Engineer: The target is a Bet v I/major latex protein domain-containing protein from Magnoliidae, possibly just one domain of it. Its sequence is: MVAGEYSRVNFSPLPHNRLWKAFGDSANLIPKLLPELIPSIEVLEGDGGAGTVQKFNLKHGPPLKTHVLVMDHEKHLYKYAIIEGGPIGTLLKSCTFQTTMEASSEGGTKNTLNVEYETLGDNPLTEAELAQVVGGVPGLAQAMEGYLVANPDAYV

The starting design, a 68-residue minibinder, is: GELQEIRDELLEIVKESEEAAELLKDEPDEYSPSELRVIMVEEASYVDPNNPRFRRLFIRLMKILAKQ

Backbone model:
């Protein structure tokens, strides 16, 4: 087992409260934006906050289940584990994603993604394997941002 | 038209990544806006999220979709 981590920062000109609000509705928003990739997201347990279990029904591949560990509306901090599907049981023993959406001093948002994982085997992930593990997050984030820019009255 | 411009510029952005170029191996003359959205979501894995050209293309596409 090898512990690993990945970190990425991106910036948006949008207000952090607006991004957080849209993100908090992502179970409804993502299937609306990307039905060809994620046709539906089912909330199996919980209300969206800590303890929530969600099932992502994927167009291509087995479903993915997540368990929300932290949802802090004051810090705009969201942390979840993949508990089934995706890399779990094939590449990884454990995988957690944490995002924060903080105000930037210039009126936009600083988004910070941190990923922590433990491999199943004794080798670290290759670059390609790591890209597979984290690969959906940037595209989802940019699609949500694009939606908010194109729909100025949404999530205000 | 504008969708073709977006597609052509996407090809320029991703051309130096073998993995990204493979996702565009099928190069039809036309994508629907929804198809191009899916492709851009998948391509984002191979592009710097702070790349301003890629980000502007996403915004342009989402504006086209909002007019439908």

Where does it sit?

Analyst: Its third and fourth helices and their connecting loop lie against the target's C-terminal helix, the strand around N10, and the stretch from L33 to L37. All structures and binding effects here are computed predictions, not measurements.

Engineer: Each trial is compared with the parent sequence, the best design so far. What does I59->T + M62->F do in the binder's fourth helix?

Analyst: Predicted affinity rises, and both substitutions stay. M62 lay against target G146 and Y147, while F62 also reaches L33 and A143. A broad ring plausibly suits the space left by small glycine and alanine. T59 keeps isoleucine's contact with target V149 and adds A150, so this trial cannot divide the credit.

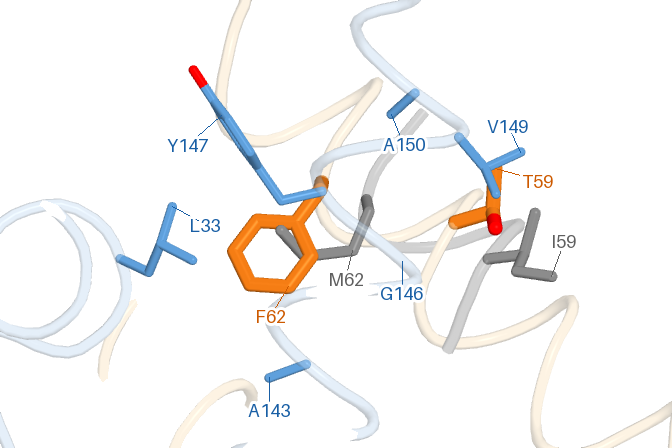
I59->T + M62->F near target L33, A143, G146, Y147, V149 and A150, with old side chains gray, new ones orange and target residues blue. Dashes in these pictures mark polar contacts in a single prediction; some don't hold up in repeat predictions, and the text doesn't count them.

Engineer: And Q68->E, at the binder's C-terminus?

Analyst: It ranks better and is kept. Neither glutamine nor the negatively charged glutamate touches the target consistently, so the contacts leave this unexplained.

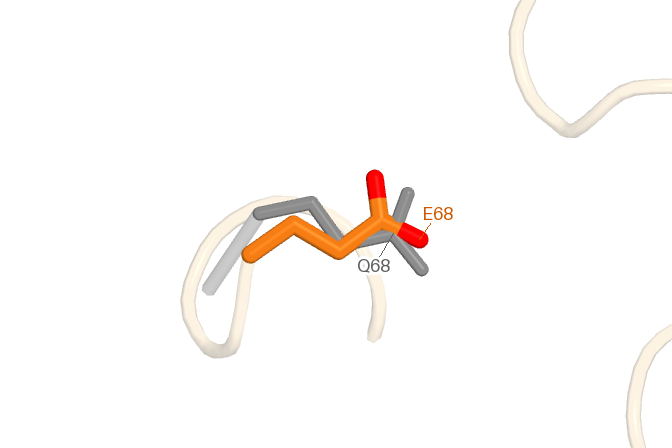
Q68->E, with no target residue near enough to draw.

Engineer: What about F62->M, restoring the methionine?

Analyst: Predicted affinity is far lower, so F62 stays. The ring sat against target L33, A143, G146 and Y147, whereas the methionine version has no reliable pose. This isolates position 62 and suggests that a slender, flexible chain fills the patch less well.

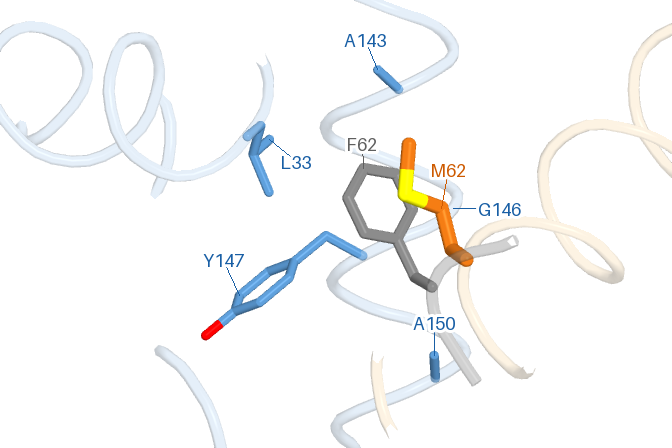
F62->M beside target L33, A143, G146, Y147 and A150.

Engineer: How does F54->Q fare, earlier in that helix?

Analyst: It ranks far worse and is dropped. F54 rested on target Q142, and with glutamine the complex cannot be placed with confidence. The ring may provide a nonpolar surface, or support the binder's fold, in a way an amide cannot.

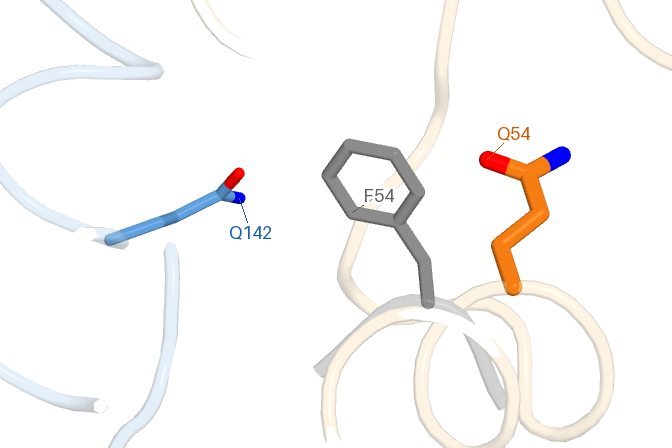
F54->Q beside target Q142.

Engineer: What happens next door with R55->K?

Analyst: Predicted affinity is higher, and K55 joins the parent sequence. Like arginine, lysine hydrogen-bonds to the backbone of target F11 and forms a salt bridge with E145. It also lies against E145 and adds a hydrogen bond to N10. Its compact charged tip may fit well between strand and helix, although binder V41 and F54 lose some packing.

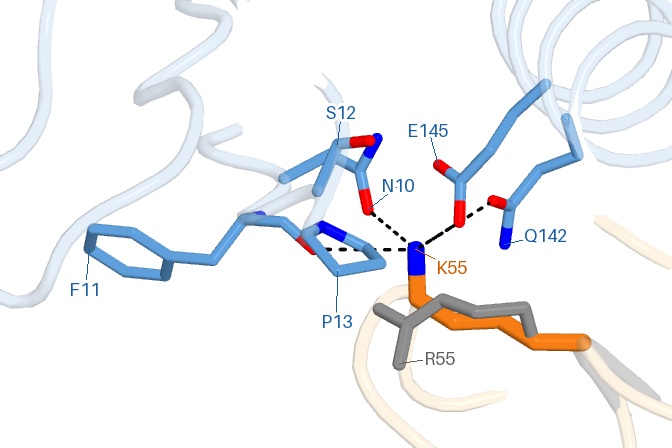
R55->K among target N10, F11, S12, Q142 and E145.

Engineer: And R37->N + P49->Y, in the third helix and the following loop?

Analyst: Predicted affinity falls sharply, and neither is kept. N37 trades arginine's hydrogen bond to the backbone of target L33 for contact with L34. Y49 still touches target R8 and N10 and reaches P138, but its backbone no longer bonds to Q142. Binder A44, N50 and K55 also lose hydrogen bonds to the strand. Removing the rigid proline may disturb the loop, though either substitution could be responsible.

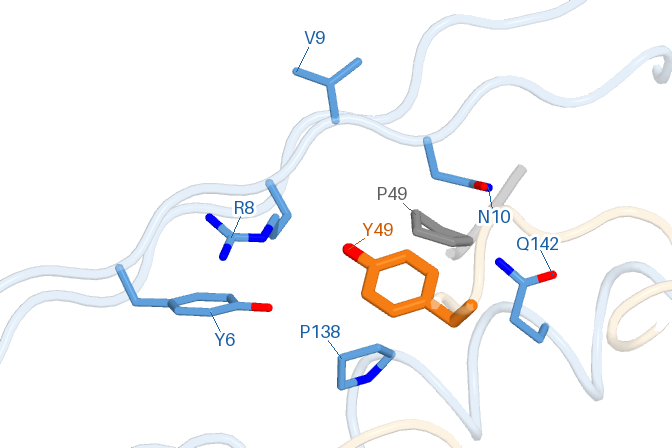
P49->Y near target R8, V9, N10, P138 and Q142.

Engineer: What does V38->S + F62->M give, with one substitution in each contacting helix?

Analyst: The pair ranks far worse and is discarded. V38 touched target E36 and L37, but the smaller, polar serine reaches only L37. M62 keeps target A143 and G146 while losing L33 and Y147. Methionine already fared poorly alone, so serine's own cost is unclear.

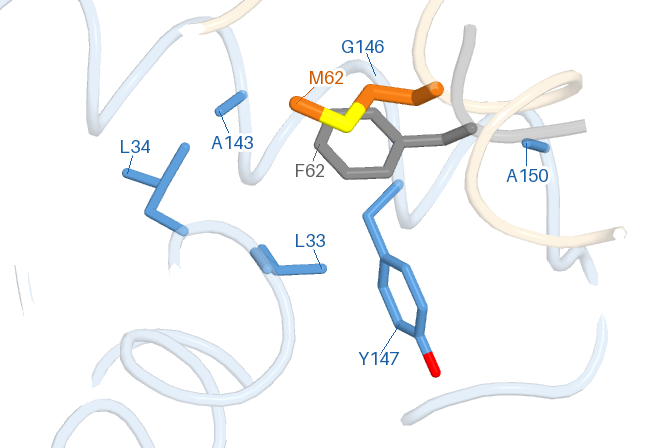
F62->M near target L33, L34, A143, G146 and Y147.

Engineer: How about R37->L alone?

Analyst: This ranks better and is carried forward. Arginine's hydrogen bond to the backbone of target L33 gives way to leucine resting on target L34, and binder V41 gains contact with L140. A nonpolar side chain seems to suit this leucine-rich patch.

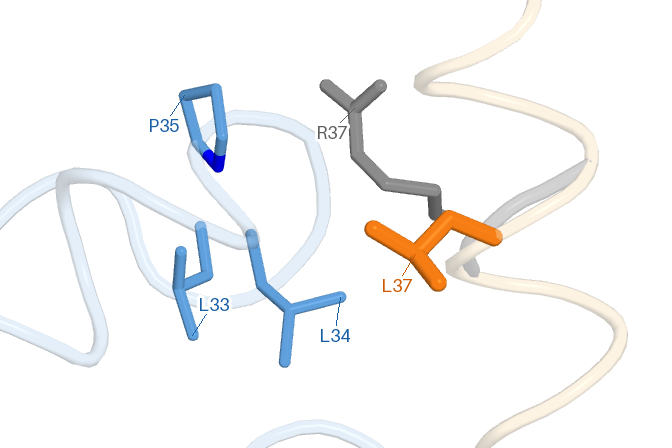
R37->L beside target L33, L34 and P35.

Engineer: And A44->N, further along the third helix?

Analyst: Predicted affinity drops steeply, so alanine remains. Asparagine preserves the backbone hydrogen bond to target R8 and adds contact with G139. No lost contact explains the result, but a larger polar group may be hard to accommodate so near the target helix.

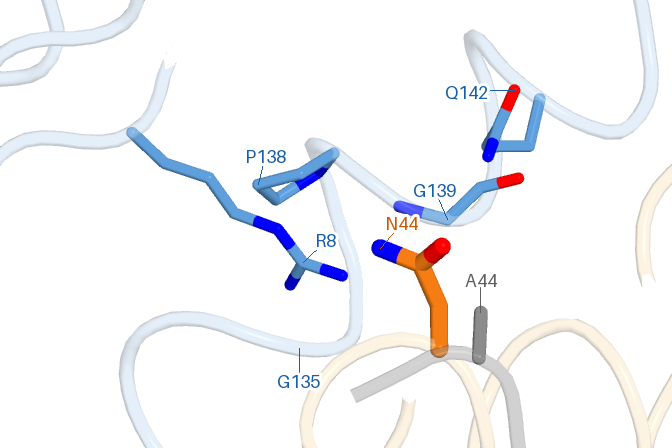
A44->N near target R8, G135, P138, G139 and Q142.

Engineer: What does L37->V do to the binder's new leucine?

Analyst: Predicted affinity is essentially unchanged, and the parent sequence keeps leucine. Valine also touches target L34, though binder V41 loses L140. Either nonpolar side chain appears adequate.

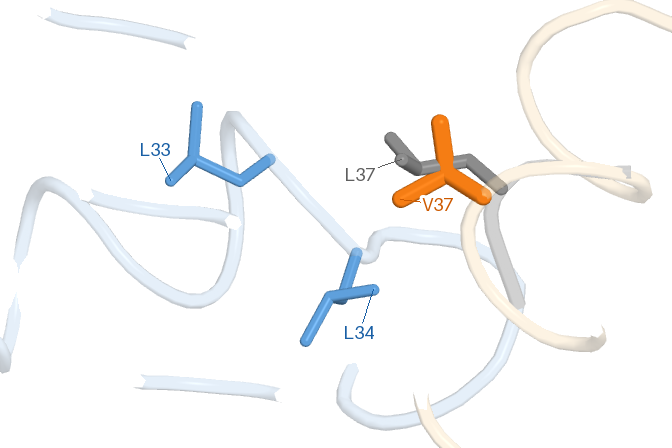
L37->V beside target L33 and L34.

Engineer: What about V47->Q + F54->L, in the loop and fourth helix?

Analyst: They rank far worse, and both are dropped. Q47 retains valine's backbone hydrogen bond to target R8, while L54 only grazes Q142, where phenylalanine rested. That fits a preference for the ring at 54, but Q47 may contribute too.

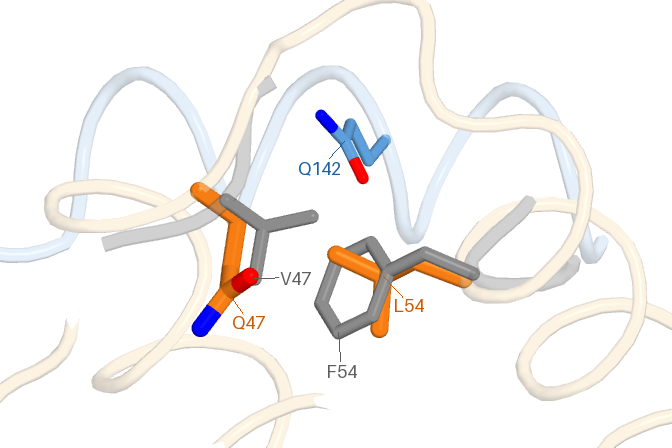
V47->Q + F54->L, with target Q142.

Engineer: And P33->A + S34->Q, early in the third helix?

Analyst: Predicted affinity rises, and both enter the parent sequence. Position 33 has no lasting target contact either way. S34 merely brushed target E36, whereas the longer glutamine lies against P35. Binder T59 also gains a hydrogen bond to the backbone of target G146. Extra reach may help, as may a change in the helix without proline.

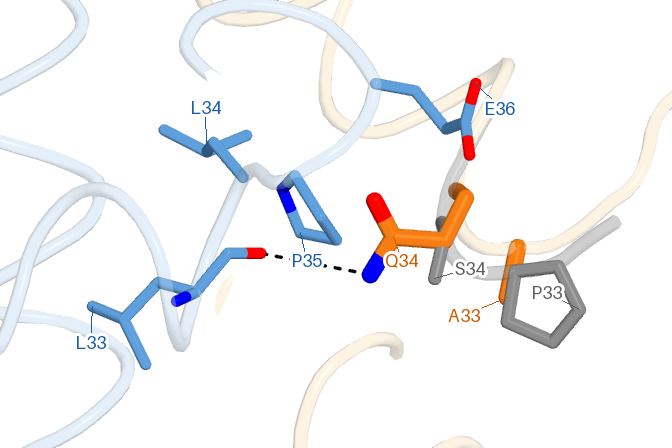
P33->A + S34->Q near target L33, L34, P35 and E36.

Engineer: How does Y46->E fare at that helix's other end?

Analyst: It ranks far worse, so tyrosine stays. Y46 only skimmed target A131, and glutamate makes no consistent contact. Yet binder V41, P49 and F54 lose packing on target L37, V9 and Q142, respectively. The ring may help position the surrounding interface.

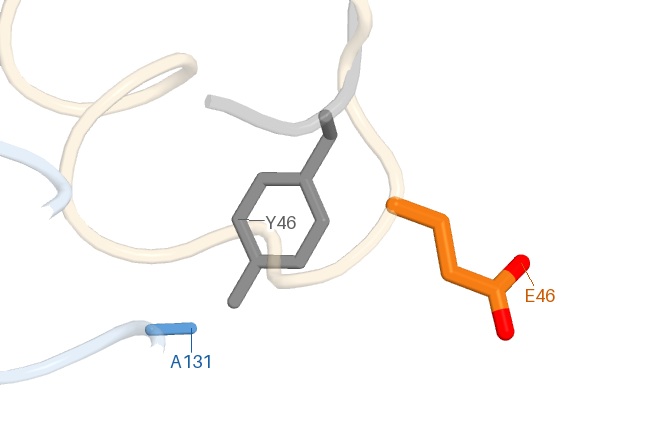
Y46->E near target A131.

Engineer: What about L61->A in the fourth helix?

Analyst: Predicted affinity is much lower, and leucine is retained. Neither side chain holds a target contact, but the same packing by binder V41, P49 and F54 disappears. Binder E35 also moves close to the like-charged target E36. Leucine may brace the binder's helices from within.

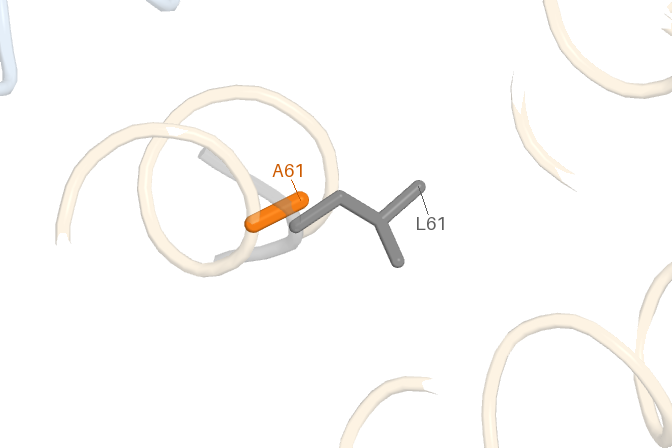
L61->A, with no target residue within drawing range.

Engineer: And K55->R + F62->I, in the same helix?

Analyst: The pair ranks about level, leaving the parent sequence as it is. R55 bonds to the backbone of target F11 but lacks lysine's links to N10 and E145. I62 keeps target L33, G146 and Y147 and exchanges A143 for A150. Branched isoleucine apparently can serve here, at least alongside R55, so a ring may not be essential.

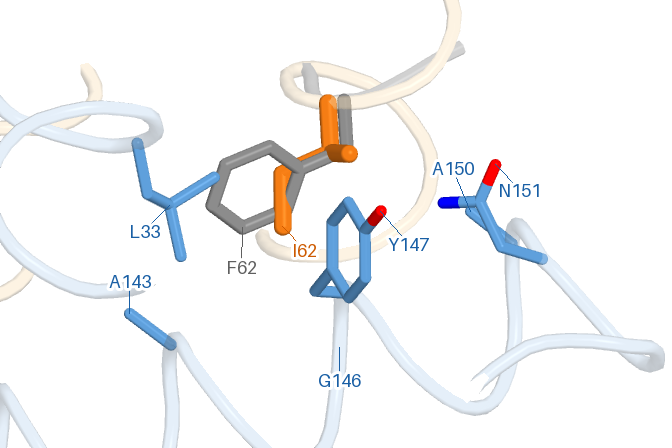
F62->I near target L33, A143, G146, Y147 and A150.

Engineer: What does S45->V + L65->K do, in the third helix and near the C-terminus?

Analyst: Predicted affinity is higher, and both are kept. S45 made only glancing contact with target R8 and G135. V45 nestles against target A131 and V134, and its backbone hydrogen-bonds to R8. K65 just brushes target L33, where leucine had no stable contact. Valine's nonpolar packing is the likelier cause, but it is not tested alone.

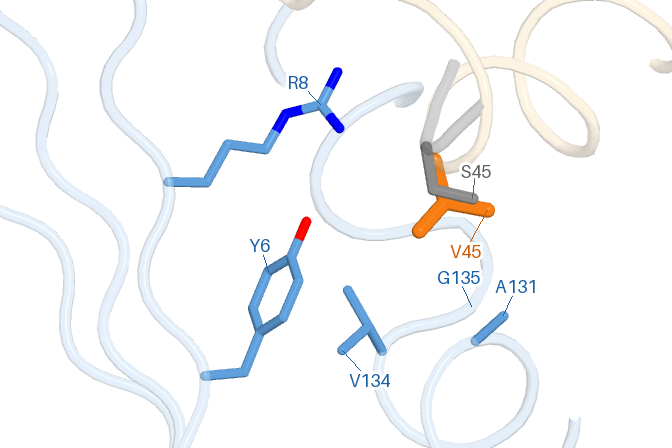
S45->V near target Y6, R8, A131, V134 and G135.

Engineer: And A44->L, beside that valine?

Analyst: It ranks far worse and is set aside. Alanine's backbone bonded to target R8, whereas leucine has no sustained target contact. Binder V47 loses its bond to R8 too, and P49 and F54 lose packing. With both asparagine and leucine faring poorly, size looks like the problem.

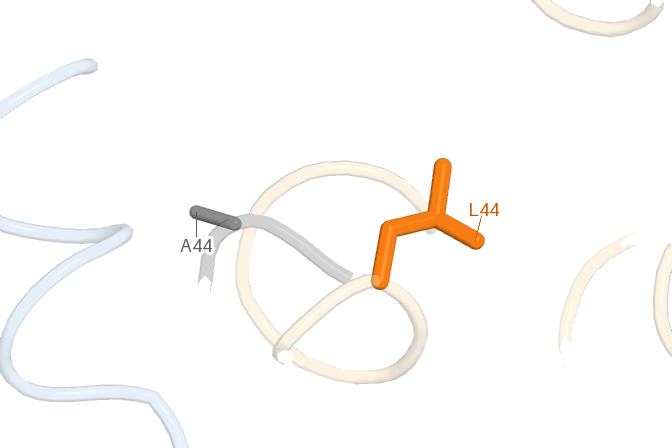
A44->L, with the old binder overlaid on the new pose and no target residue near enough to draw.

Engineer: Which design comes out best overall?

Analyst: The one made with S45->V + L65->K, which also carries P33->A + S34->Q + R37->L + R55->K + I59->T + M62->F + Q68->E. It ranks far better than the start, and its interface is predicted with confidence. Its sequence is: GELQEIRDELLEIVKESEEAAELLKDEPDEYSAQELLVIMVEEAVYVDPNNPRFKRLFTRLFKIKAKE

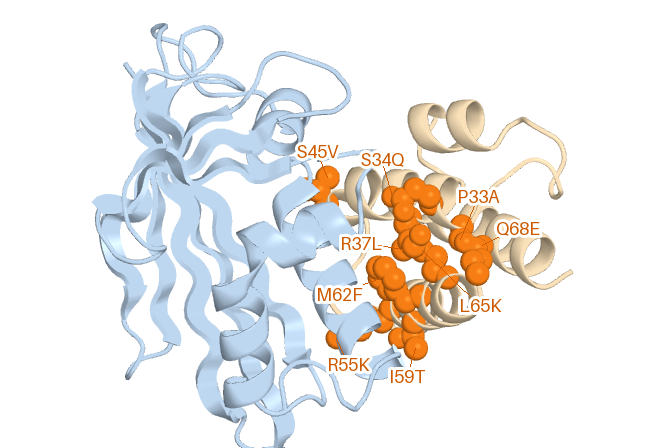
The final complex, with the target pale blue, the binder pale orange and side chains that differ from the start as orange spheres.

Engineer: So what does this target want from a binder?

Analyst: The predictions favor nonpolar packing on either side of a hydrogen-bonded loop. Along the target's C-terminal helix, that means phenylalanine at binder 54 and 58, and phenylalanine or perhaps isoleucine at 62, with T59 beside target V149 and A150. In the binder's third helix, they favor leucine or valine at 37, with V38 and V41 covering the patch around target L34 and L37. Q34 reaches the target's loop, and V45 meets A131 and V134, though both arrived with another substitution.

At the target strand, the backbones of binder A44, V45 and V47 bond to R8, while P49 lies along it and N50 bonds to the backbones of V9 and F11. Lysine is favored at binder 55, linking target N10, F11 and E145.

The predictions argue against enlarging binder A44, using methionine at 62 or glutamine at 54, and replacing Y46 with glutamate or L61 with alanine. Those last positions hardly meet the target, yet appear to support the residues that do.